# Mutating an antibody Fv against a bacterial DUF4258 protein

The starting design was an antibody Fv modelled against a bacterial DUF4258 domain-containing protein.

Target: MDYRLTRHAIEGLGERSIPLQLVEMVLADPEQQFEEDGLMVYQSRFEGTQGKTYLLRVFVNTAVSPARVVTVYRTSKLNKYWR

Starting Fv: VH: QVQLQESGPGLVKPSETLSLTCTVSGGSISSRYEYWGWIRQPPGKGLEWIGSILNAGSTTYNPSLKSRVTISVDTSKNQFSLKMNSMTAADTAVYYCARDLRYVYDLDGRPIKNVEDYWGQGTLVTVSS VL: QSALTQPPSVSGAPGQRVAISCTGSSADDDDVYTVHWYQQLPRTAPKLLIYGNDNRPSGVPDRFSGSQSGTSASLVITGLQPEDEADYFCQSYNISVRDVVFGTGTKVTVL

Backbone model:
Amino acid sequence: MDYRLTRHAIEGLGERSIPLQLVEMVLADPEQQFEEDGLMVYQSRFEGTQGKTYLLRVFVNTAVSPARVVTVYRTSKLNKYWR
Amino acid sequence: QVQLQESGPGLVKPSETLSLTCTVSGGSISSRYEYWGWIRQPPGKGLEWIGSILNAGSTTYNPSLKSRVTISVDTSKNQFSLKMNSMTAADTAVYYCARDLRYVYDLDGRPIKNVEDYWGQGTLVTVSS
Amino acid sequence: QSALTQPPSVSGAPGQRVAISCTGSSADDDDVYTVHWYQQLPRTAPKLLIYGNDNRPSGVPDRFSGSQSGTSASLVITGLQPEDEADYFCQSYNISVRDVVFGTGTKVTVL
Repeated sequence: MDYRLTRHAIEGLGERSIPLQLVEMVLADPEQQFEEDGLMVYQSRFEGTQGKTYLLRVFVNTAVSPARVVTVYRTSKLNKYWR
Repeated sequence: QVQLQESGPGLVKPSETLSLTCTVSGGSISSRYEYWGWIRQPPGKGLEWIGSILNAGSTTYNPSLKSRVTISVDTSKNQFSLKMNSMTAADTAVYYCARDLRYVYDLDGRPIKNVEDYWGQGTLVTVSS
Repeated sequence: QSALTQPPSVSGAPGQRVAISCTGSSADDDDVYTVHWYQQLPRTAPKLLIYGNDNRPSGVPDRFSGSQSGTSASLVITGLQPEDEADYFCQSYNISVRDVVFGTGTKVTVL
């Protein structure tokens, strides 16, 4: 998928200490993808350095070209967001 | 100690395809978080980024070269490769493989201390009849 | 894709301060980028000197420092030494579009 990151998404990566590499990996090969509130959500699980599992959720506006990564966050609440 | 070494022909005829391989030793190319890239330097001139690959298969290319460049990885051989079509005299340069530094954070999102870059020693590719 | 502009050369006597500018064209207000600096000795591969605008790798002397302001970045060498005579390149990584541009290079001469 051809995409670029918005300034808001990049600022969010810094604020949430999310490696850009993880975002690129999720968008290349997501474990799950589905539509939520007019955006596509691409998400995958990953393991942090302390062995804890997180869900990385990547929100993309696919209605434009190139697609725009709008928001990224990670969460330990897998039960809430894993489909 | 991680080391990178370029291999491939030193002479390519005009219009032919350049094929170079970078072998990584003393470390693993299987890391999910490192970018591996190709950079070139025409004699007496500056550096030009060709493209990079993340081991998960995500590639990015210099827009001016994108139409004729392919970068691939072979994790079983601990290698990554460059193919560049339609070579001309303007493509004569030293070609480097390198670990491409973009954004160096660990899995918990902290800046990696003691960042090290890795470059091959470079290989001269001459395009001539 | 345009190269970043650097002065072709700078010079200084041992112990002096030199600064190398690295200037990109302003493209998009939304773009976010970072700058790295490399030192290249004759007939050798480039070596990382500064990453992420202002961080020094282990083993790089503290007389090397980097900064970024607006569309410009700067490498400063204080206490210039004869072994600092080399070519210096900036490199920007545009996070927004995921693309890499090198500067035109600066030759530092120690007088």

All structures and binding changes were computed, and none was checked by experiment. Numbering runs sequentially along each chain, without an antibody scheme.

Heavy-chain CDR-H1 and CDR-H2 lay against the target helix carrying Q21, L22, E24 and M25, while CDR-H3 reached target S17, P19, L20 and T49. In CDR-L1, light-chain D28 and D31 formed salt bridges with target R4. CDR-L3 met target Y3 and L5 on the same strand, along with I10, L20 and E24. Each variant was compared with its parent, the best design up to that point.

## 1. Light-chain V32I

Light-chain V32I was predicted to bind worse and was dropped. Valine had packed against target R7 and I10, whereas isoleucine held no lasting contact. Heavy-chain Y33 and L54 also lost their hold on target Q21. The site may have had too little room for the extra carbon.

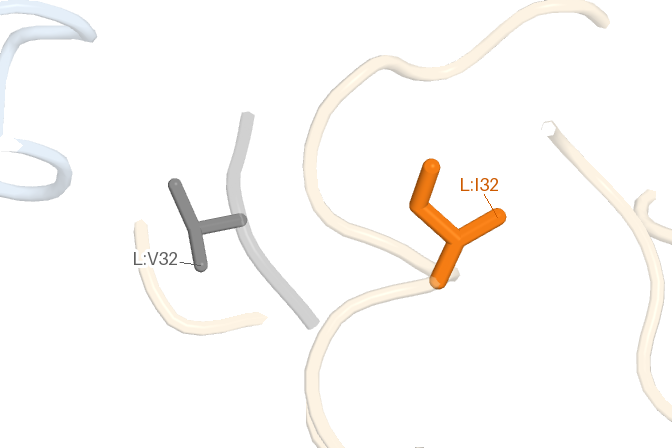
Light-chain V32I, with the parent overlaid on the new pose and no target residue near enough to draw; close-ups show old side chains in gray, new ones in orange and target residues in blue. In every panel, a dashed line is a polar contact in that particular model; the description keeps to bonds found in a majority of the models.

## 2. Heavy-chain G57R + light-chain Y93M

The modelled interface improved with heavy-chain G57R + light-chain Y93M, and this variant became the parent. Where glycine had made no regular contact, arginine formed a salt bridge with target D29. Methionine gave up the tyrosine's contact with target L20. The new charge pair was the likelier source of the gain, but neither mutation was tested alone.

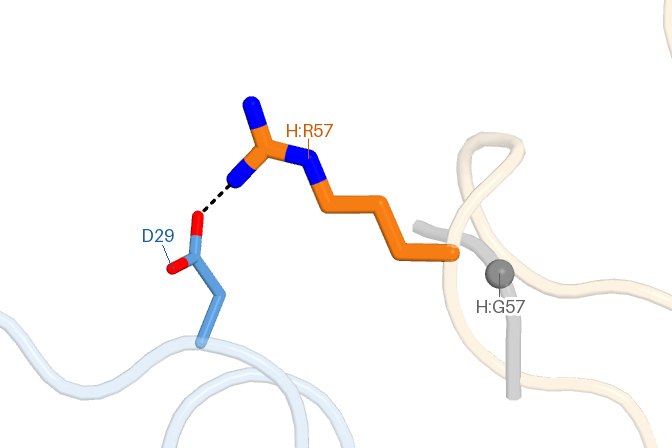
Heavy-chain G57R with target D29.

## 3. Light-chain R98E

The predicted effect of light-chain R98E was strongly negative, so the parent stayed. Arginine had hydrogen-bonded to target Y3 and rested against Y3 and E24. With glutamate, the complex could not be modelled reliably. Losing those bonds and placing a negative charge beside target E24 were plausible causes.

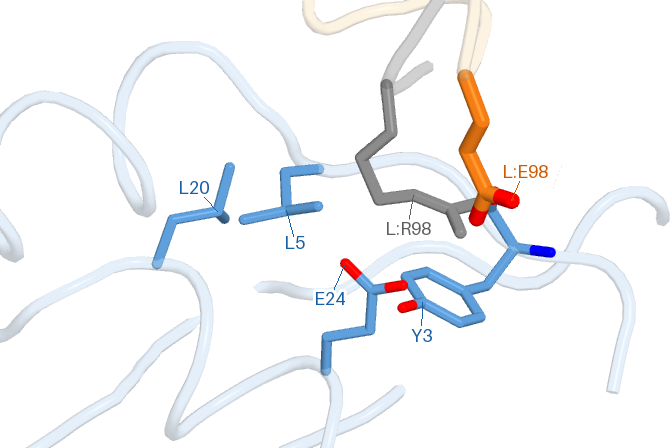
Light-chain R98E overlaid on the parent's pose, with target Y3, L5, L20 and E24.

## 4. Light-chain S96R

Light-chain S96R was predicted to bind much worse and was discarded. Serine had shared a backbone-to-backbone hydrogen bond with target L5. Arginine lost it, leaned on target I10 and brought its positive charge near target R4. Repulsion and bulk probably disturbed the backbone pairing.

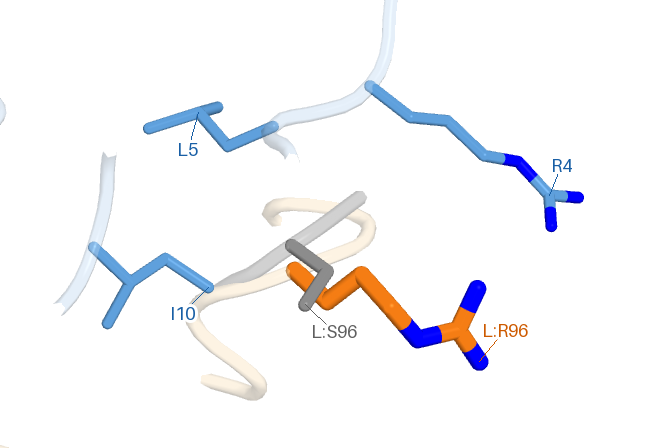
Light-chain S96R among target R4, L5 and I10.

## 5. Light-chain D31Y

With light-chain D31Y the modelled interface deteriorated, and aspartate was kept. Its salt bridge to target R4 and its backbone hydrogen bond to target R7 both vanished, and tyrosine offered no stable replacement. Light-chain D28 also lost its bridge to R4, suggesting that the acidic loop engaged this basic patch as a unit.

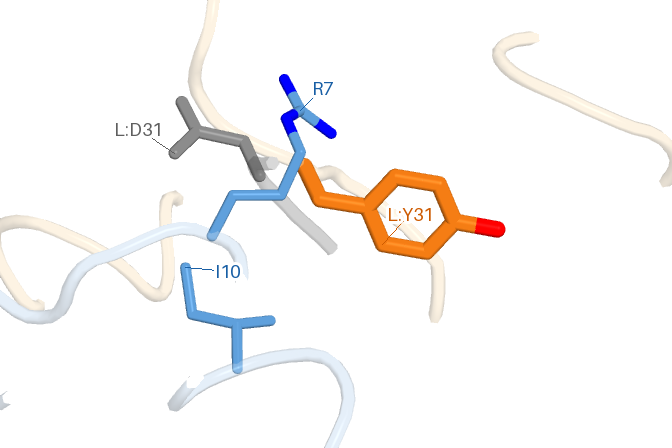
Light-chain D31Y with target R7 and I10, the parent overlaid on the new pose.

## 6. Heavy-chain S58I

Heavy-chain S58I had a positive predicted effect and was carried forward. In the parent, serine only grazed target E24 and A28. Isoleucine packed against target M25 and A28, and heavy-chain R32 regained contact with M25. A branched hydrocarbon probably covered this nonpolar part of the helix better than a small hydroxyl group could.

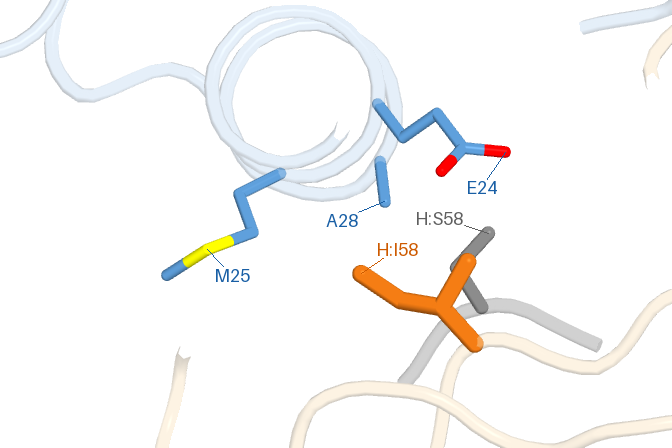
Heavy-chain S58I beside target E24, M25 and A28.

## 7. Heavy-chain Y33L

Predicted binding was about the same with heavy-chain Y33L, which was not adopted. Leucine preserved the backbone hydrogen bond to target Q21 and added packing on Q21 and L22, to no clear benefit. A bond made through the main chain can survive a change of side chain, which may explain the tolerance.

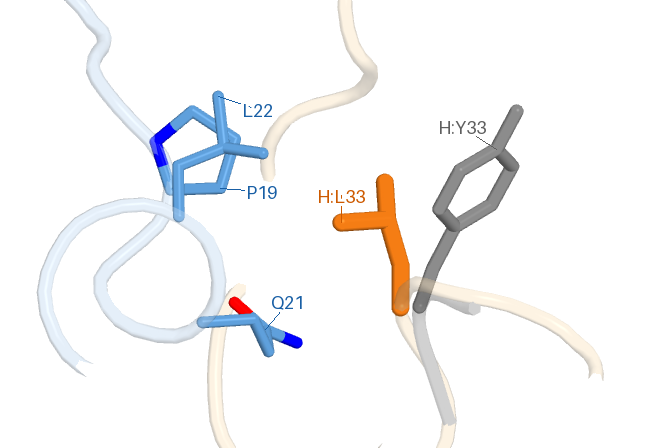
Heavy-chain Y33L with target P19, Q21 and L22.

## 8. Heavy-chain Y35W

The modelled interface deteriorated sharply with heavy-chain Y35W, leaving the parent in place. Tyrosine had lain against target Q21 and E24 and hydrogen-bonded to E24. Tryptophan kept both interactions with E24 but lost Q21, and contacts elsewhere with target P19, L20 and R4 fell away. The larger ring may have pushed neighbouring loops out of position.

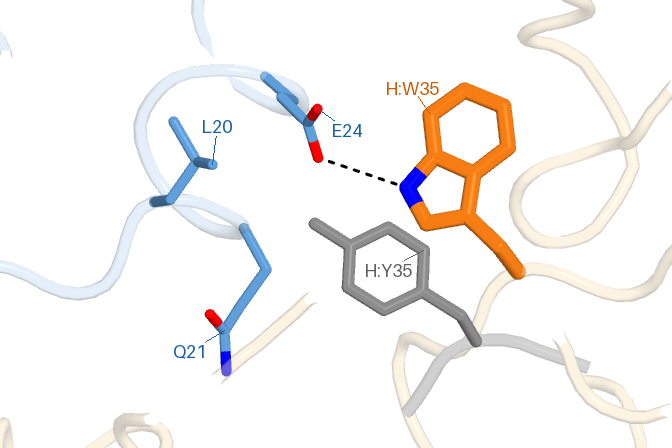
Heavy-chain Y35W near target L20, Q21 and E24.

## 9. Heavy-chain L54E

Heavy-chain L54E was predicted to bind far worse and was rejected. Leucine had nestled against target Q21, E24 and M25, while the glutamate variant settled into no trustworthy arrangement. A carboxylate here would presumably sacrifice nonpolar packing and repel target E24.

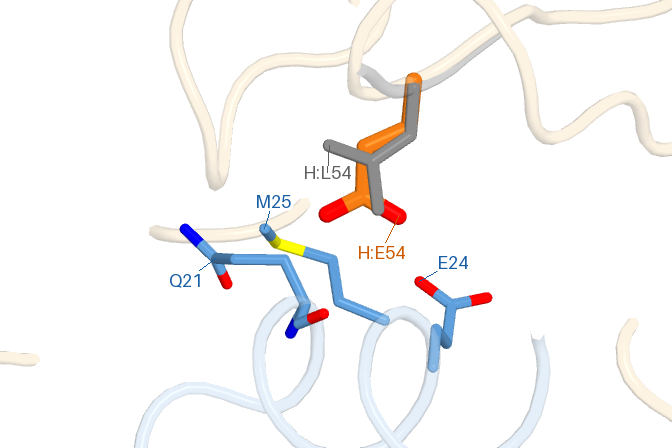
Heavy-chain L54E overlaid on the parent's pose, with target Q21, E24 and M25.

## 10. Heavy-chain N55V + Y103W

Together, heavy-chain N55V + Y103W had a large negative predicted effect, and neither was kept. Valine lost the asparagine's faint contact with target M25. Tryptophan retained the tyrosine's packing on target P19 and L20 and added L13, but the bridge from heavy-chain R57 to target D29 disappeared. Extra packing thus did not guarantee a better model, although the loss could not be assigned to either mutation.

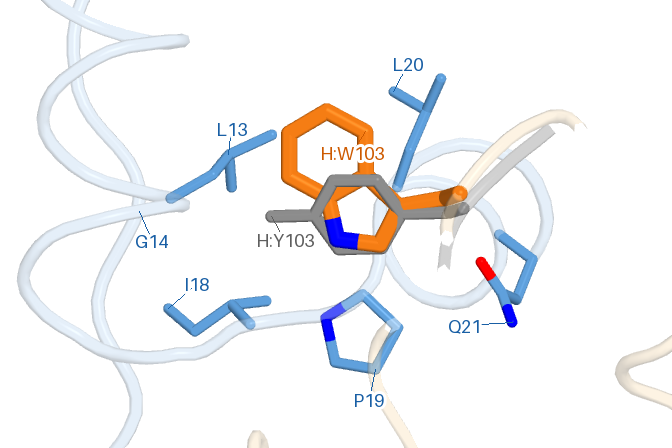
Heavy-chain Y103W with nearby target residues, including L13, P19 and L20.

## 11. Heavy-chain R57K

Heavy-chain R57K left predicted binding essentially unchanged, so arginine stayed. Lysine made the same salt bridge to target D29, suggesting that a positive charge on a long side chain mattered more than the group carrying it.

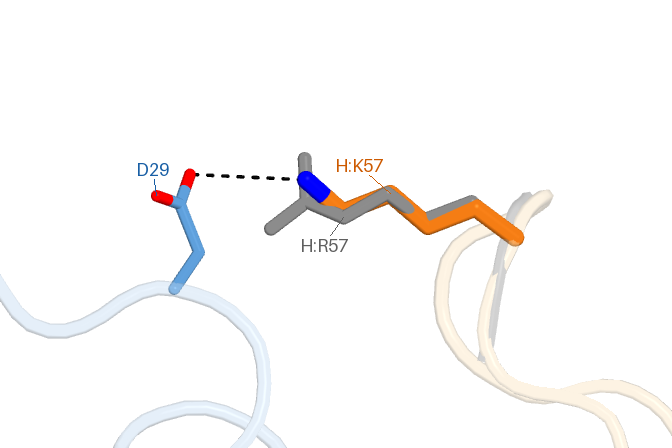
Heavy-chain R57K with target D29.

## 12. Light-chain Y33F

Light-chain Y33F was predicted to bind better and became the parent. Neither tyrosine nor phenylalanine touched the target consistently from this CDR-L1 position. Elsewhere, light-chain S96 gained a hydrogen bond to the backbone of target L5. Removing the hydroxyl may have helped the loops settle, but direct contacts did not explain the gain.

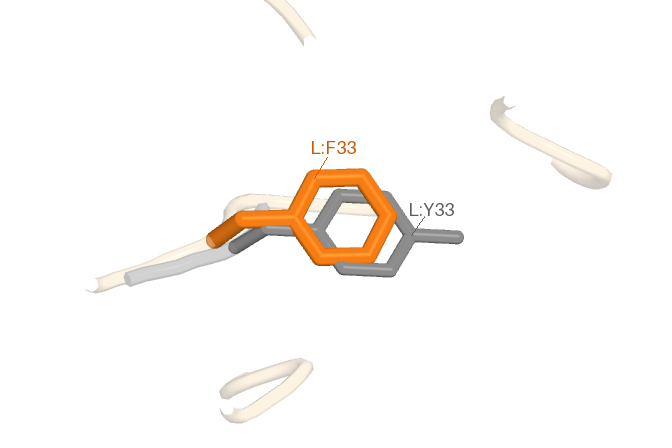
Light-chain Y33F, with no target residue near enough to draw.

## 13. Heavy-chain Y35H

The predicted effect of heavy-chain Y35H was strongly negative, and tyrosine remained. Histidine still hydrogen-bonded to target E24 but lost the packing on Q21 and E24. Both a larger and a smaller ring had now kept the bond and fared badly, implying that tyrosine's fit against the helix mattered too.

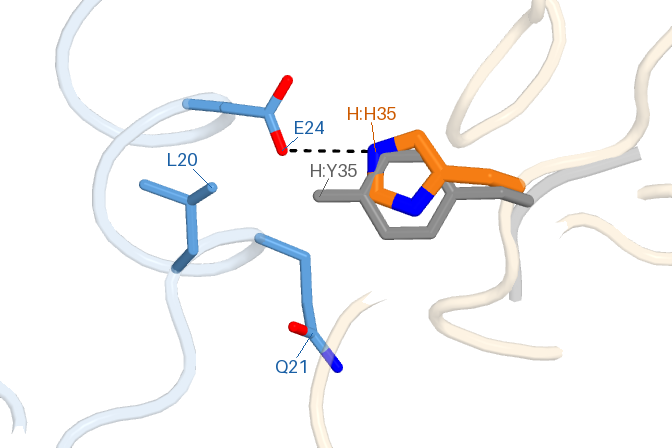
Heavy-chain Y35H near target L20, Q21 and E24.

## 14. Heavy-chain R57K

Repeated on the parent carrying light-chain Y33F, heavy-chain R57K again had a roughly neutral predicted effect and was not retained. The bridge to target D29 persisted, while heavy-chain Y103 lost contact with target Q21 at no evident cost. The two basic residues appeared interchangeable here.

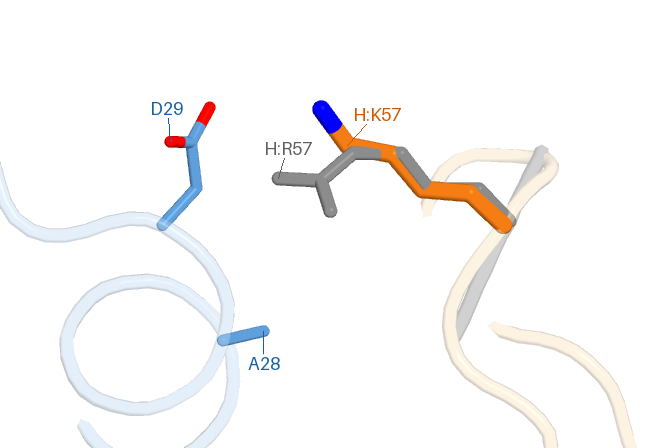
Heavy-chain R57K beside target A28 and D29.

## 15. Heavy-chain L54R + light-chain R98F

The modelled interface deteriorated greatly under heavy-chain L54R + light-chain R98F, and the pair was dropped. The new arginine touched target M25 instead of Q21 and E24. Phenylalanine packed on target Y3, E24 and L27 but could not replace the hydrogen bond to the Y3 backbone. The Fv shifted, with CDR-H1 trading contacts at target Q21 and L22 for R45 and F46. Either mutation could have driven the move.

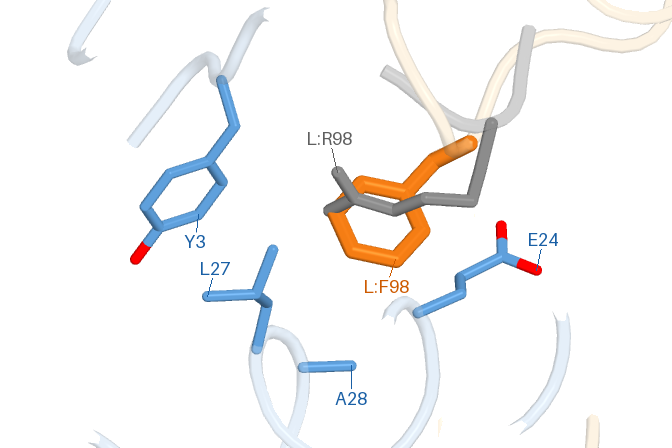
Light-chain R98F with target Y3, E24, L27 and A28, the parent overlaid on the new pose.

## 16. Heavy-chain L54T

Heavy-chain L54T was predicted to bind much worse, so leucine stayed. Threonine did not sustain leucine's packing on target Q21 and E24, and the nearby bridge from heavy-chain R57 to target D29 broke. Since an uncharged replacement also did poorly, leucine's reach and nonpolar shape seemed important in themselves.

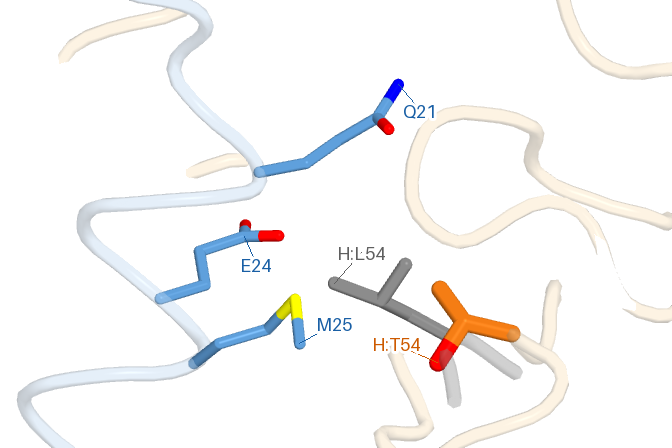
Heavy-chain L54T with target Q21, E24 and M25.

## 17. Heavy-chain I58S

The reversion heavy-chain I58S had a strongly negative predicted effect and was discarded. Packing on target M25 and A28 shrank to a glancing contact with A28, and new CDR-H3 hydrogen bonds to target E24 and R74 did not compensate. This supported the nonpolar preference inferred from variant 6.

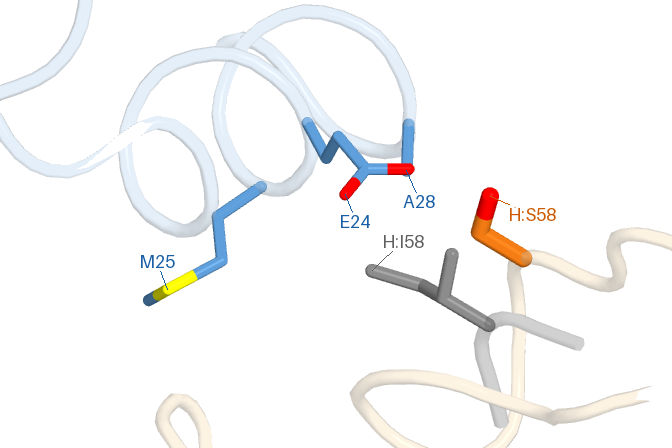
Heavy-chain I58S beside target E24, M25 and A28.

## The final design and what the predictions favored

The best design was variant 12, carrying heavy-chain G57R + S58I and light-chain Y33F + Y93M. It was predicted to bind far better than the starting Fv, and its interface was modelled with confidence. In this model, light-chain M93 did reach target L20.

Final Fv: VH: QVQLQESGPGLVKPSETLSLTCTVSGGSISSRYEYWGWIRQPPGKGLEWIGSILNARITTYNPSLKSRVTISVDTSKNQFSLKMNSMTAADTAVYYCARDLRYVYDLDGRPIKNVEDYWGQGTLVTVSS VL: QSALTQPPSVSGAPGQRVAISCTGSSADDDDVFTVHWYQQLPRTAPKLLIYGNDNRPSGVPDRFSGSQSGTSASLVITGLQPEDEADYFCQSMNISVRDVVFGTGTKVTVL

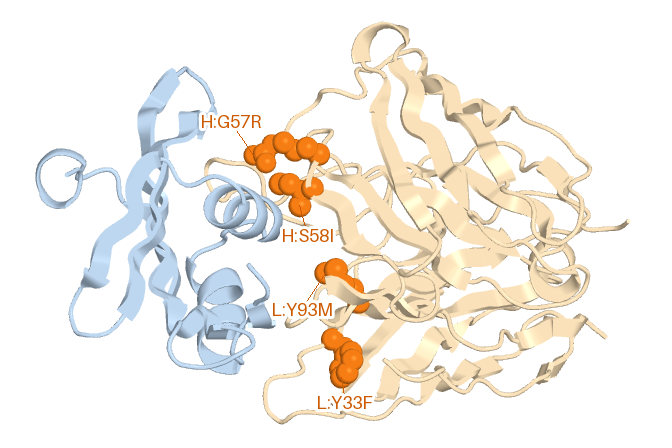
The final complex, with the target in pale blue, the Fv in pale orange and the side chains changed from the start as orange spheres.

Along the target surface from Q21 to D29, the predictions favored closely fitted side chains with a positive charge at one end. Heavy-chain Y35 supplied packing and a hydrogen bond to target E24, heavy-chain L54 covered Q21 and E24, and heavy-chain I58 covered M25 and A28. Either arginine or lysine at heavy-chain position 57 paired with target D29.

Near the target's N-terminus, they favored an acidic CDR-L1, notably light-chain D31 opposite target R4, with a compact valine at light-chain position 32 against R7 and I10. Light-chain S96 and R98 provided hydrogen bonds to the target strand at L5 and Y3. Phenylalanine was preferred to tyrosine at light-chain position 33, apparently for indirect reasons.

The models argued against placing negative charge near target E24 or positive charge near target R4. They also disfavored resizing the ring at heavy-chain position 35 and putting polar side chains at heavy-chain positions 54 and 58.